Designing a minibinder against a halobacterial copper resistance protein

How can a small protein grip a helical surface that is mostly hydrocarbon? The site on this copper resistance protein D domain-containing protein from Halobacteria is rich in leucine, valine and aromatic side chains, with scattered polar groups. A binder has to match the shape of the greasy surface while offering partners to any polar atoms it shields from water.

Target sequence: MVLSHPTALLVRWLHVAGVAVAVGGAALTWAASHRADSTGRIDPAHTALAVAATYEWLFWGSLGVVVAAGVGNLGSLGPGVSPLETTWGTTLALKLAILTAFLAGSAVRTLWISFAAGRPSDDAISVTRLRTVYGVTTLTLLALVGFGEVLAHG

Starting design, an 89-residue minibinder: NDDDDSEEDFDRKFAKYLGIATELFFEALANGGEVDEDKEIDIPDLSDDDIADIFANVKFFIGWVAYLKYLASLTPSPLDFLIAVAIAL

Predicted starting complex, target first:
């Protein structure tokens, strides 16, 4: 169907764009934090905090779009969903556990950034935590994407 | 606290406790799940704008959860929704 083909392309485009924003934004925030940490100056620290604050809105927005795209693609999952005893089912359970923990931690991260941004940074300690937090966020997002690739091929 | 019976005092205390909770969370992660119970966490006084931003974030999270619930309602079952999320993310 012509209408279903353009719709399928839009859903896939939204999914790819959403993932790109989530991962790329985290990596950019990490890079800004790393630069601030390496210079030790207050102006780069303020920039890193502003980038982080903006990214938190992009993070939740982009994840919302990705979930919506995932619901839109539900029909592509096929009849291969098996009991959790299978390798596919075990991978699904593991990813859901990691994702739940990641989302809970990300909610705390978003709140923490609100506190940090409301009190413009005084210290390298805040910048070092920013760098670590967004490094972990970037790596966790990449790992989750990897789990998604495994699940999609099953 | 004998200087406050106002709604503003409640909002400041709530925001302060959220700040303490976020610091404890990251301290626990850095220490493998252990928290130094003797460590004093001091959250500086927050401006009215900072408090408003914190409550805006709380309201955003409530709305975001409602959004997920709506998306789940578009799927045949809760399991189908979880599978869609796991593959997408």
């Amino acid at each position: 169907m012509v209408l279903s083909h353009p719709t399928a392309l839009l859903v896939r485009w939204l999914h790819v764009a959403g993932v790109a924003v989530a991962v790329g934004g985290a990596a950019l925030t990490w890079a800004a934090s790393h630069r601030a940490d390496s210079t030790g100056r207050i102006d780069p620290a303020h920039t890193a905090l502003a980038v982080a604050a903006t990214y938190e809105w992009l993070f939740w927005g982009s994840l919302g779009v990705v979930v919506a795209a995932g619901v839109g693609n539900l029909g592509s999952l096929g009849p291969g969903v098996s009991p959790l005893e299978t390798t596919w089912g075990t991978t699904l359970a593991l990813k859901l556990a990691i994702l739940t923990a990641f989302l809970a931690g990300s909610a705390v991260r978003t709140l923490w950034i609100s506190f940090a941004a409301g009190r413009p940074s005084d210290d390298a300690i805040s910048v070092t935590r920013l760098r670590t937090v967004y490094g972990v966020t970037t790596l966790t997002l990449l790992a989750l994407v990897g789990f998604g690739e495994v699940l999609a091929h099953g | 606290n004998d200087d406050d019976d106002s709604e503003e005092d409640f909002d400041r205390k709530f925001a302060k406790y959220l700040g303490i909770a976020t610091e404890l969370f990251f301290e626990a992660l850095a220490n493998g799940g252990e928290v130094d119970e003797d460590k004093e966490i001091d959250i500086p006084d927050l401006s009215d704008d900072d408090i408003a931003d914190i409550f805006a974030n709380v309201k955003f999270f409530i709305g975001w959860v409602a959004y997920l619930k709506y998306l789940a309602s578009l799927t045949p079952s809760p399991l189908d929704f979880l599978i869609a999320v796991a593959i997408a993310l």

All the structures and binding effects described here come from computation, and none has been measured in a laboratory. Each candidate carries one or two mutations in the binder and is compared with the working design, the best so far.

1. Q: What happens on changing phenylalanine 60 to tyrosine in helix 2 and phenylalanine 81 to methionine in helix 3? A: Predicted affinity falls, and the starting design stays. Tyr60 still lies against target Trp57 and Trp60, but Met81 touches only target Val71, where the ring also covered Val67. Reduced nonpolar coverage may be the cost, though the two mutations are not separated.

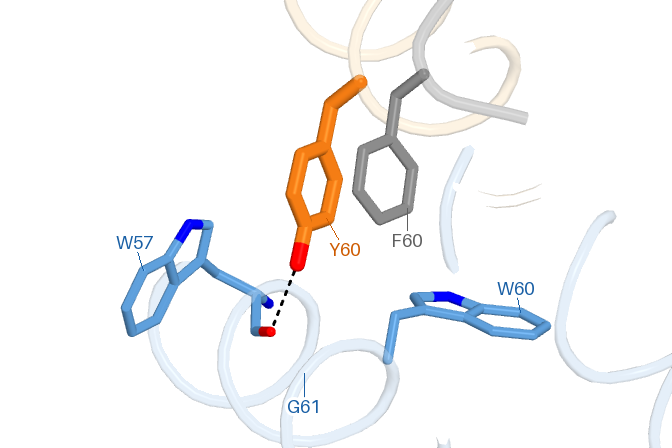
Phenylalanine 60 to tyrosine beside target Trp57 and Trp60, with the old side chain gray, the new one orange and target residues blue. In every panel, a dashed line is a polar contact in that particular model; the text counts only contacts that most of the models share.

2. Q: How does aspartate 50 to threonine, in helix 2, fare? A: It is predicted to bind more tightly and becomes the working design. Either side chain rests against target Gly118, and binder Ile54 now also meets target Ser114. A small, uncharged residue may let this part of the helix settle closer to the target.

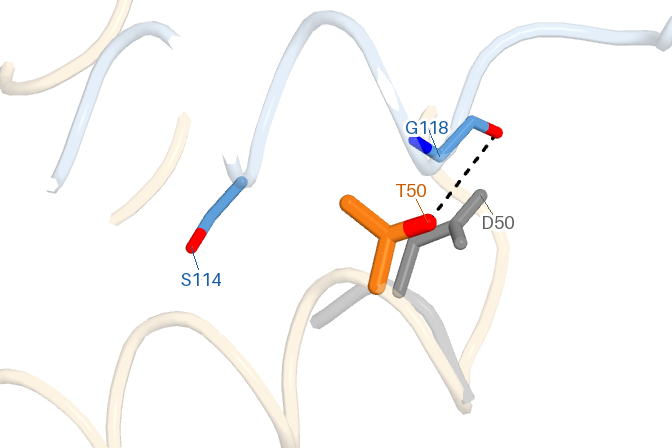
Aspartate 50 to threonine, with target Ser114 and Gly118.

3. Q: What about tryptophan 64 to phenylalanine in helix 2, with leucine 89 to phenylalanine at the chain's end? A: The pair is predicted to be neutral and is not kept. Phe64 gives up a hydrogen bond to the backbone of target Trp60 but still contacts Trp60, Leu63 and Gly64. Phe89 trades target Val67 for Leu63. The nonpolar fit appears largely preserved.

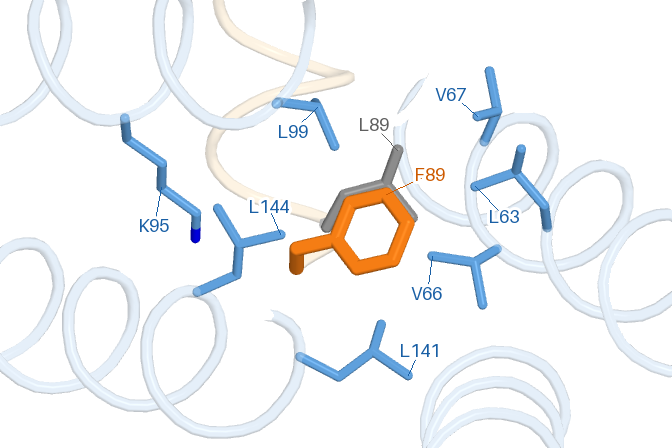
Leucine 89 to phenylalanine among target Leu63, Val66, Val67, Lys95 and Leu99.

4. Q: And leucine 89 to phenylalanine alone? A: It scores level with the working design, which stands. The ring keeps the contacts with target Val66, Val67 and Leu99 and adds Leu63, while the backbone still bonds to target Lys95. Read with candidate 3, this suggests that the hydrogen bond from binder Trp64 is dispensable.

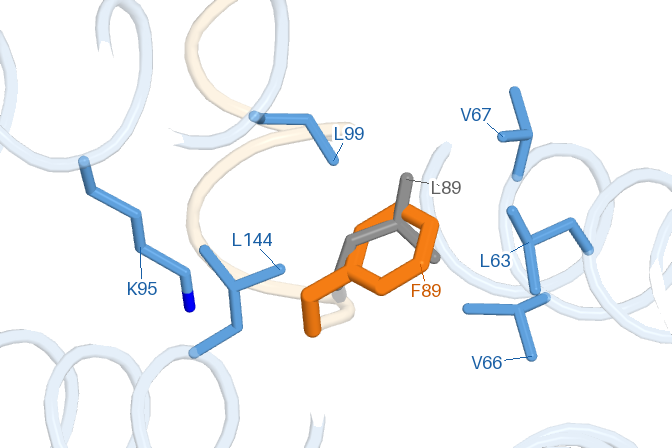
Leucine 89 to phenylalanine, shown with target Leu63, Val66, Val67 and Leu99.

5. Q: What follows from asparagine 57 to threonine in helix 2? A: Predicted affinity holds about steady, so Asn57 stays. Both residues touch target Leu111 and hydrogen-bond to target Ser114, so a hydroxyl can apparently stand in for the amide.

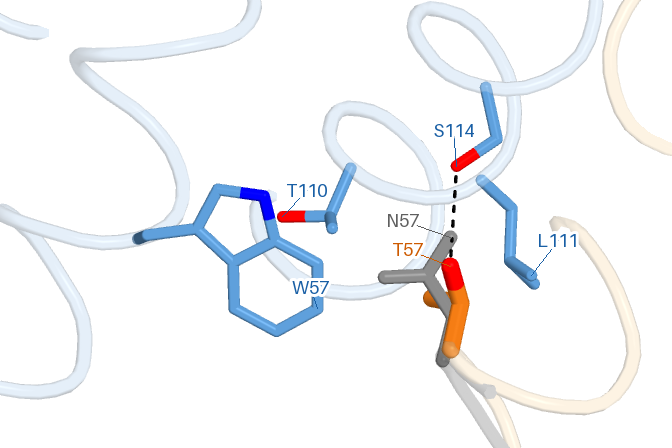
Asparagine 57 to threonine near target Thr110, Leu111 and Ser114.

6. Q: How do phenylalanine 61 to leucine in helix 2 and alanine 88 to tyrosine in helix 3 combine? A: The result is computed to be neutral, and neither is adopted. Leu61 loses target Thr110 but retains Trp60, Ala107 and Leu111. Tyr88 leaves target Val66 to lie against His15, Gly70 and Asn73, and binder Leu89 loses its backbone bond to target Lys95. Gains and losses may cancel.

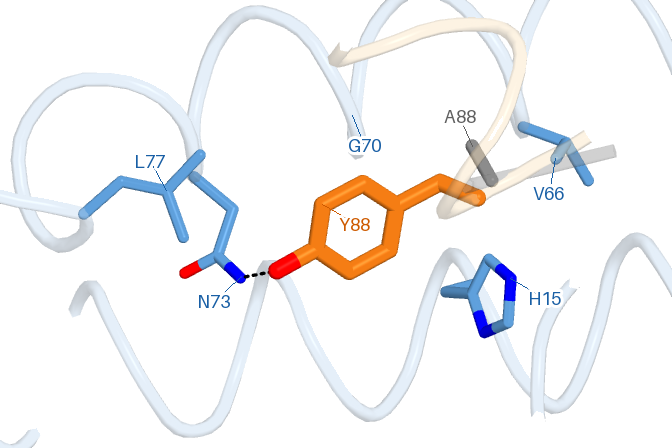
Alanine 88 to tyrosine, with target His15, Val66, Gly70 and Asn73.

7. Q: What does alanine 86 to tryptophan do in helix 3? A: It is predicted to be deleterious and is dropped. Alanine sits against target Leu96, with its backbone bonded to target Lys95. Tryptophan preserves that bond but leaves Leu96 for target Trp88, Leu92, Lys95 and Leu151. Touching more residues need not mean fitting better, and the indole may be too bulky for so close an approach.

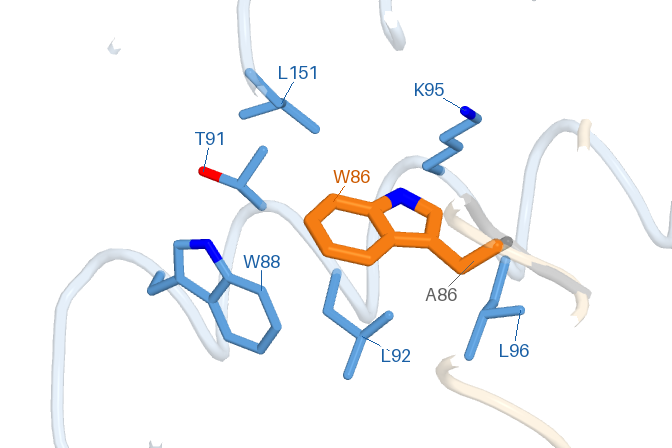
Alanine 86 to tryptophan among target Trp88, Leu92, Lys95, Leu96 and Leu151.

8. Q: What comes of phenylalanine 26 to leucine in helix 1, plus alanine 88 to serine? A: The candidate scores about the same and is set aside. Leu26 still meets target Trp112 and Arg129, exchanging Val133 for Val108. Ser88 keeps the contact with target Val66 and the hydrogen bond to target His15, a backbone interaction that alanine, serine and tyrosine all supply.

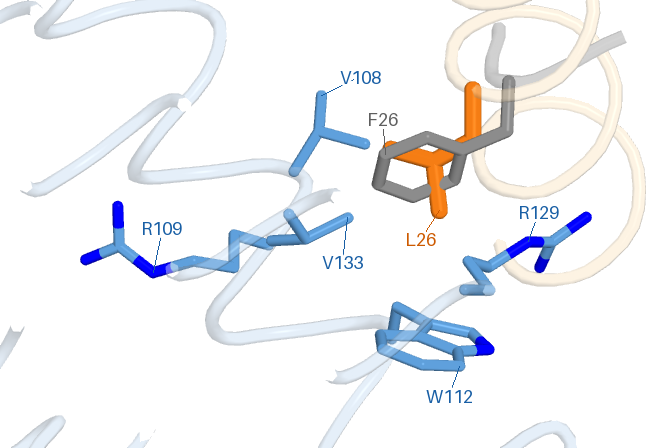
Phenylalanine 26 to leucine beside target Val108, Trp112, Arg129 and Val133.

9. Q: What is the effect of leucine 74 to lysine, at the end of helix 2? A: The mutation is predicted to be neutral and is not carried forward. Either side chain only grazes target Val71, so the new charge can probably remain exposed at the edge of the interface.

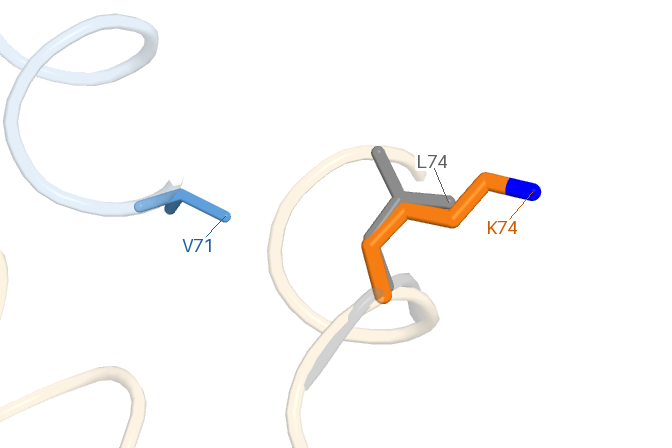
Leucine 74 to lysine near target Val71.

10. Q: How about phenylalanine 25 to valine in helix 1, with leucine 82 to phenylalanine in helix 3? A: There is little change in predicted affinity, and none to the working design. Val25 holds target Val108 but no longer reaches Gly105, while Phe82 rests on target Leu96 as leucine does. Both positions stay nonpolar, which may be enough.

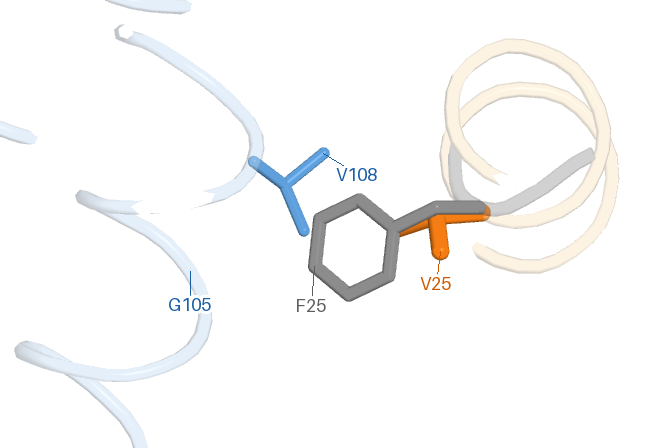
Phenylalanine 25 to valine, with target Gly105 and Val108.

11. Q: What happens with isoleucine 54 to tyrosine in helix 2 and alanine 86 to aspartate? A: This candidate is predicted to bind far more weakly and is discarded. Tyr54 adds target Leu111 to Ser114 and Phe115. Asp86 sits among target Leu92, Lys95 and Leu96, gaining a hydrogen bond to the Leu96 backbone. Burying a carboxylate between leucines could cost more than that bond repays, although Tyr54 may share the blame.

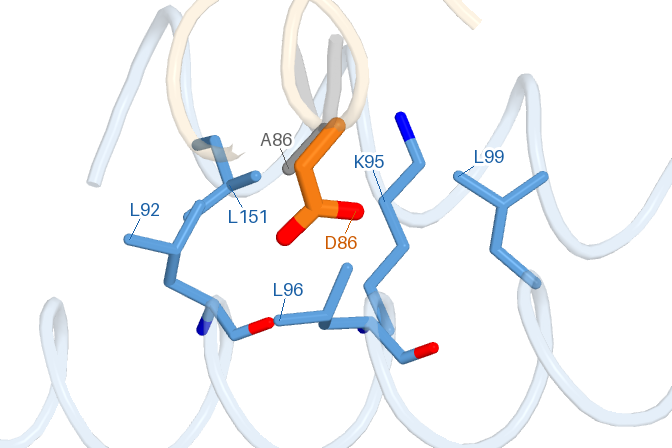
Alanine 86 to aspartate among target Leu92, Lys95 and Leu96.

12. Q: How does isoleucine 83 to threonine, in helix 3, compare? A: It is computed to be neutral, and Ile83 remains. Both side chains lean on target Trp88. Threonine is branched like isoleucine and retains a methyl group, which seems sufficient for this contact.

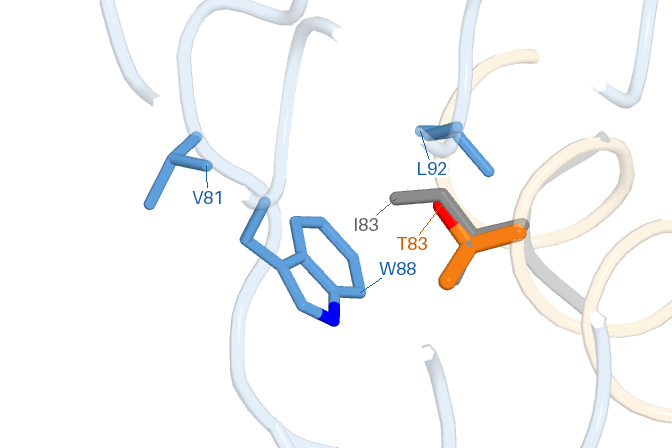
Isoleucine 83 to threonine beside target Val81, Trp88 and Leu92.

13. Q: What about threonine 50 to arginine? A: It scores below the working design, so Thr50 stays. Arginine still touches target Gly118 and adds a hydrogen bond to the backbone of target Ser114, but binder Ile54 loses Ser114 and binder Phe25 loses target Gly105. The Ile54 contact is also missing with Asp50, suggesting that either charged residue disturbs the local fit in this arrangement.

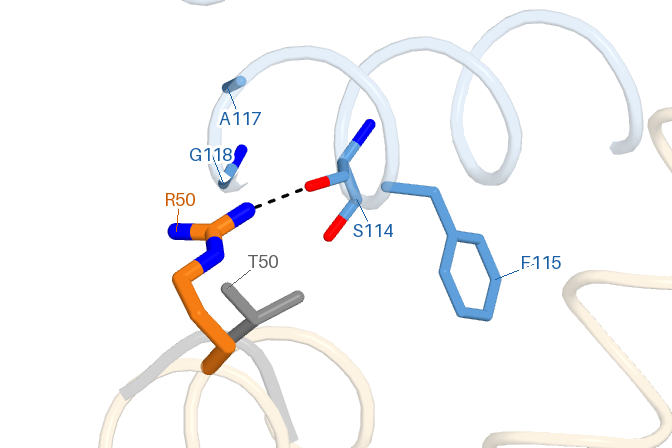
Threonine 50 to arginine, with target Ser114, Phe115 and Gly118.

14. Q: What does glutamate 23 to glutamine do in helix 1? A: It is computed to be strongly unfavorable and is rejected. Glu23 forms a salt bridge with target Arg129 and a hydrogen bond with target Trp112. Glutamine has a similar shape without the charge, so the lost ion pair is a plausible cause. The variant cannot be placed reliably on the target, however, leaving its contacts unknown.

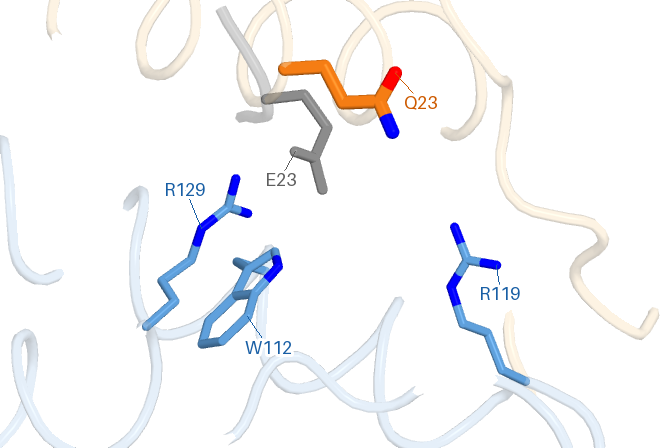
Glutamate 23 to glutamine, overlaid on the earlier design's pose, with target Trp112, Arg119 and Arg129.

15. Q: What comes of tryptophan 64 to phenylalanine, with leucine 79 to arginine in helix 3? A: Predicted affinity rises sharply, and this becomes the working design. Phe64 again covers target Trp60, Leu63 and Gly64 without the hydrogen bond. Arg79 reaches target Pro83, whereas leucine has no consistent partner. Helix 1 also engages differently: binder Phe10 gains target Phe115, Ala116 and Arg119, while binder Leu18 leaves Phe115 and binder Thr22 leaves target Val108 and Trp112. Since Phe64 looks neutral in candidates 3 and 4, Arg79 or the combination is the likelier cause. Arg79 is not tested alone, and its contact does not readily explain so large a gain.

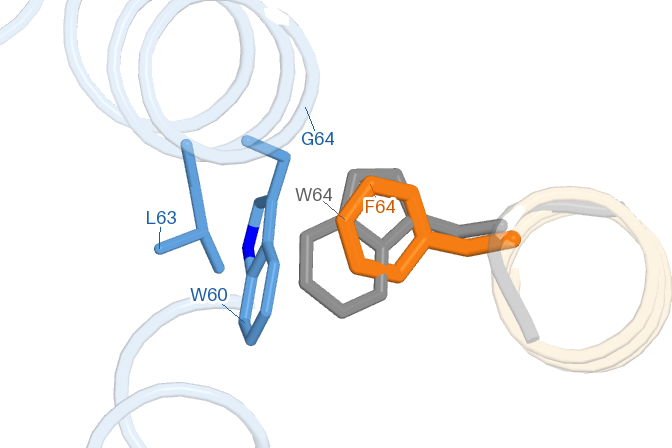
Tryptophan 64 to phenylalanine against target Trp60, Leu63 and Gly64.

16. Q: How does leucine 71 to valine, in helix 2, fare? A: It scores far below the working design and is not kept. Leucine reaches target Val67 and Ala68, while valine loses both and touches target Val71 instead. The shorter side chain probably leaves this nonpolar patch unfilled, and valine is also generally less suited to a helix.

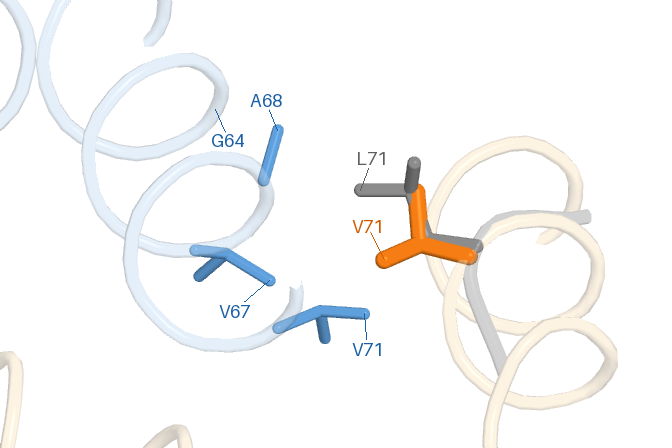
Leucine 71 to valine near target Val67, Ala68 and Val71.

17. Q: What results from threonine 50 to aspartate, together with leucine 89 to phenylalanine? A: The pair is predicted to be neutral, and the working design stands. Thr50 now rests on target Phe115, and aspartate exchanges that contact for a salt bridge with target Arg119. Phe89 has the same partners as leucine. The salt bridge may explain why aspartate seems tolerable here, although threonine scores above it in candidate 2.

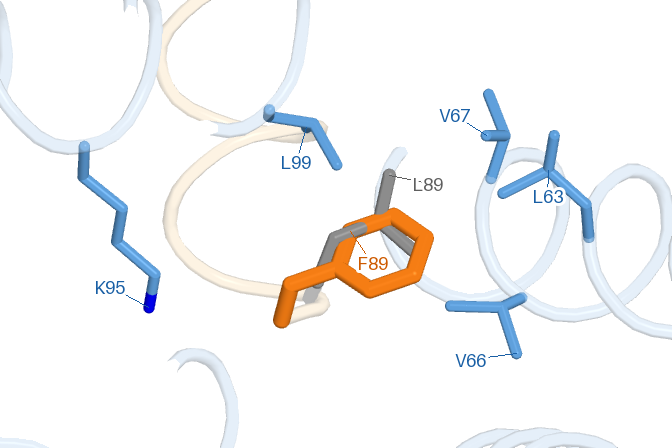
Leucine 89 to phenylalanine, with target Leu63, Val66, Lys95 and Leu99.

The best design overall is candidate 15, which carries aspartate 50 to threonine, tryptophan 64 to phenylalanine and leucine 79 to arginine. It scores far above the starting design, and its interface is modelled with confidence.

Final sequence: NDDDDSEEDFDRKFAKYLGIATELFFEALANGGEVDEDKEIDIPDLSDDTIADIFANVKFFIGFVAYLKYLASLTPSPRDFLIAVAIAL

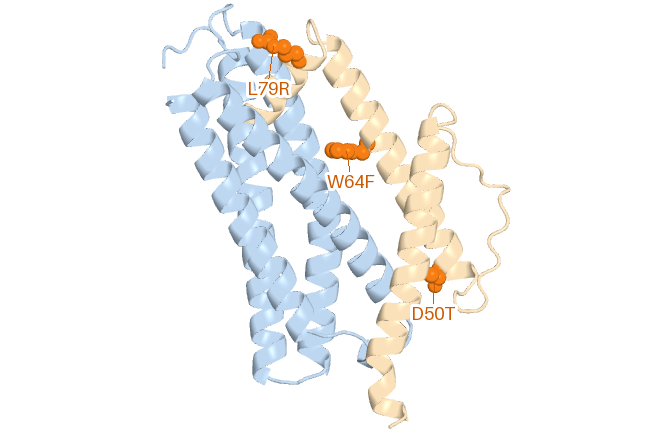
The final complex, with the target pale blue, the binder pale orange and the side chains that differ from the start as orange spheres.

For this target, the predictions favor a long nonpolar face with a few well-placed polar partners. On binder helix 2, Phe60, Phe61 and Phe64 gather around target Trp60, while Leu68 and Leu71 cover target Val67, and position 71 appears to need leucine's reach. A small hydrogen-bonding residue at 57 suits target Ser114. Toward the binder's end, Phe81 covers target Val67 and Val71, and the backbone at 86, 88 and 89 bonds to target Lys95 and His15. Alanine is the preferred residue of those tried at 86, and Arg79 is favored in company with Phe64.

On helix 1, the predictions favor acidic partners for target Arg129, supplied by Glu23 at first and by Glu7 and Asp11 in the final model, where binder Phe10, Phe14 and Tyr17 surround target Phe115. Binder positions 57, 74, 83 and 89 tolerate the substitutions tried. The predictions argue against shortening Leu71, placing tryptophan at 86 or arginine at 50, and neutralizing Glu23 while it pairs with target Arg129. They also disfavor Tyr54 with Asp86 and Tyr60 with Met81, though neither pair reveals which mutation is responsible.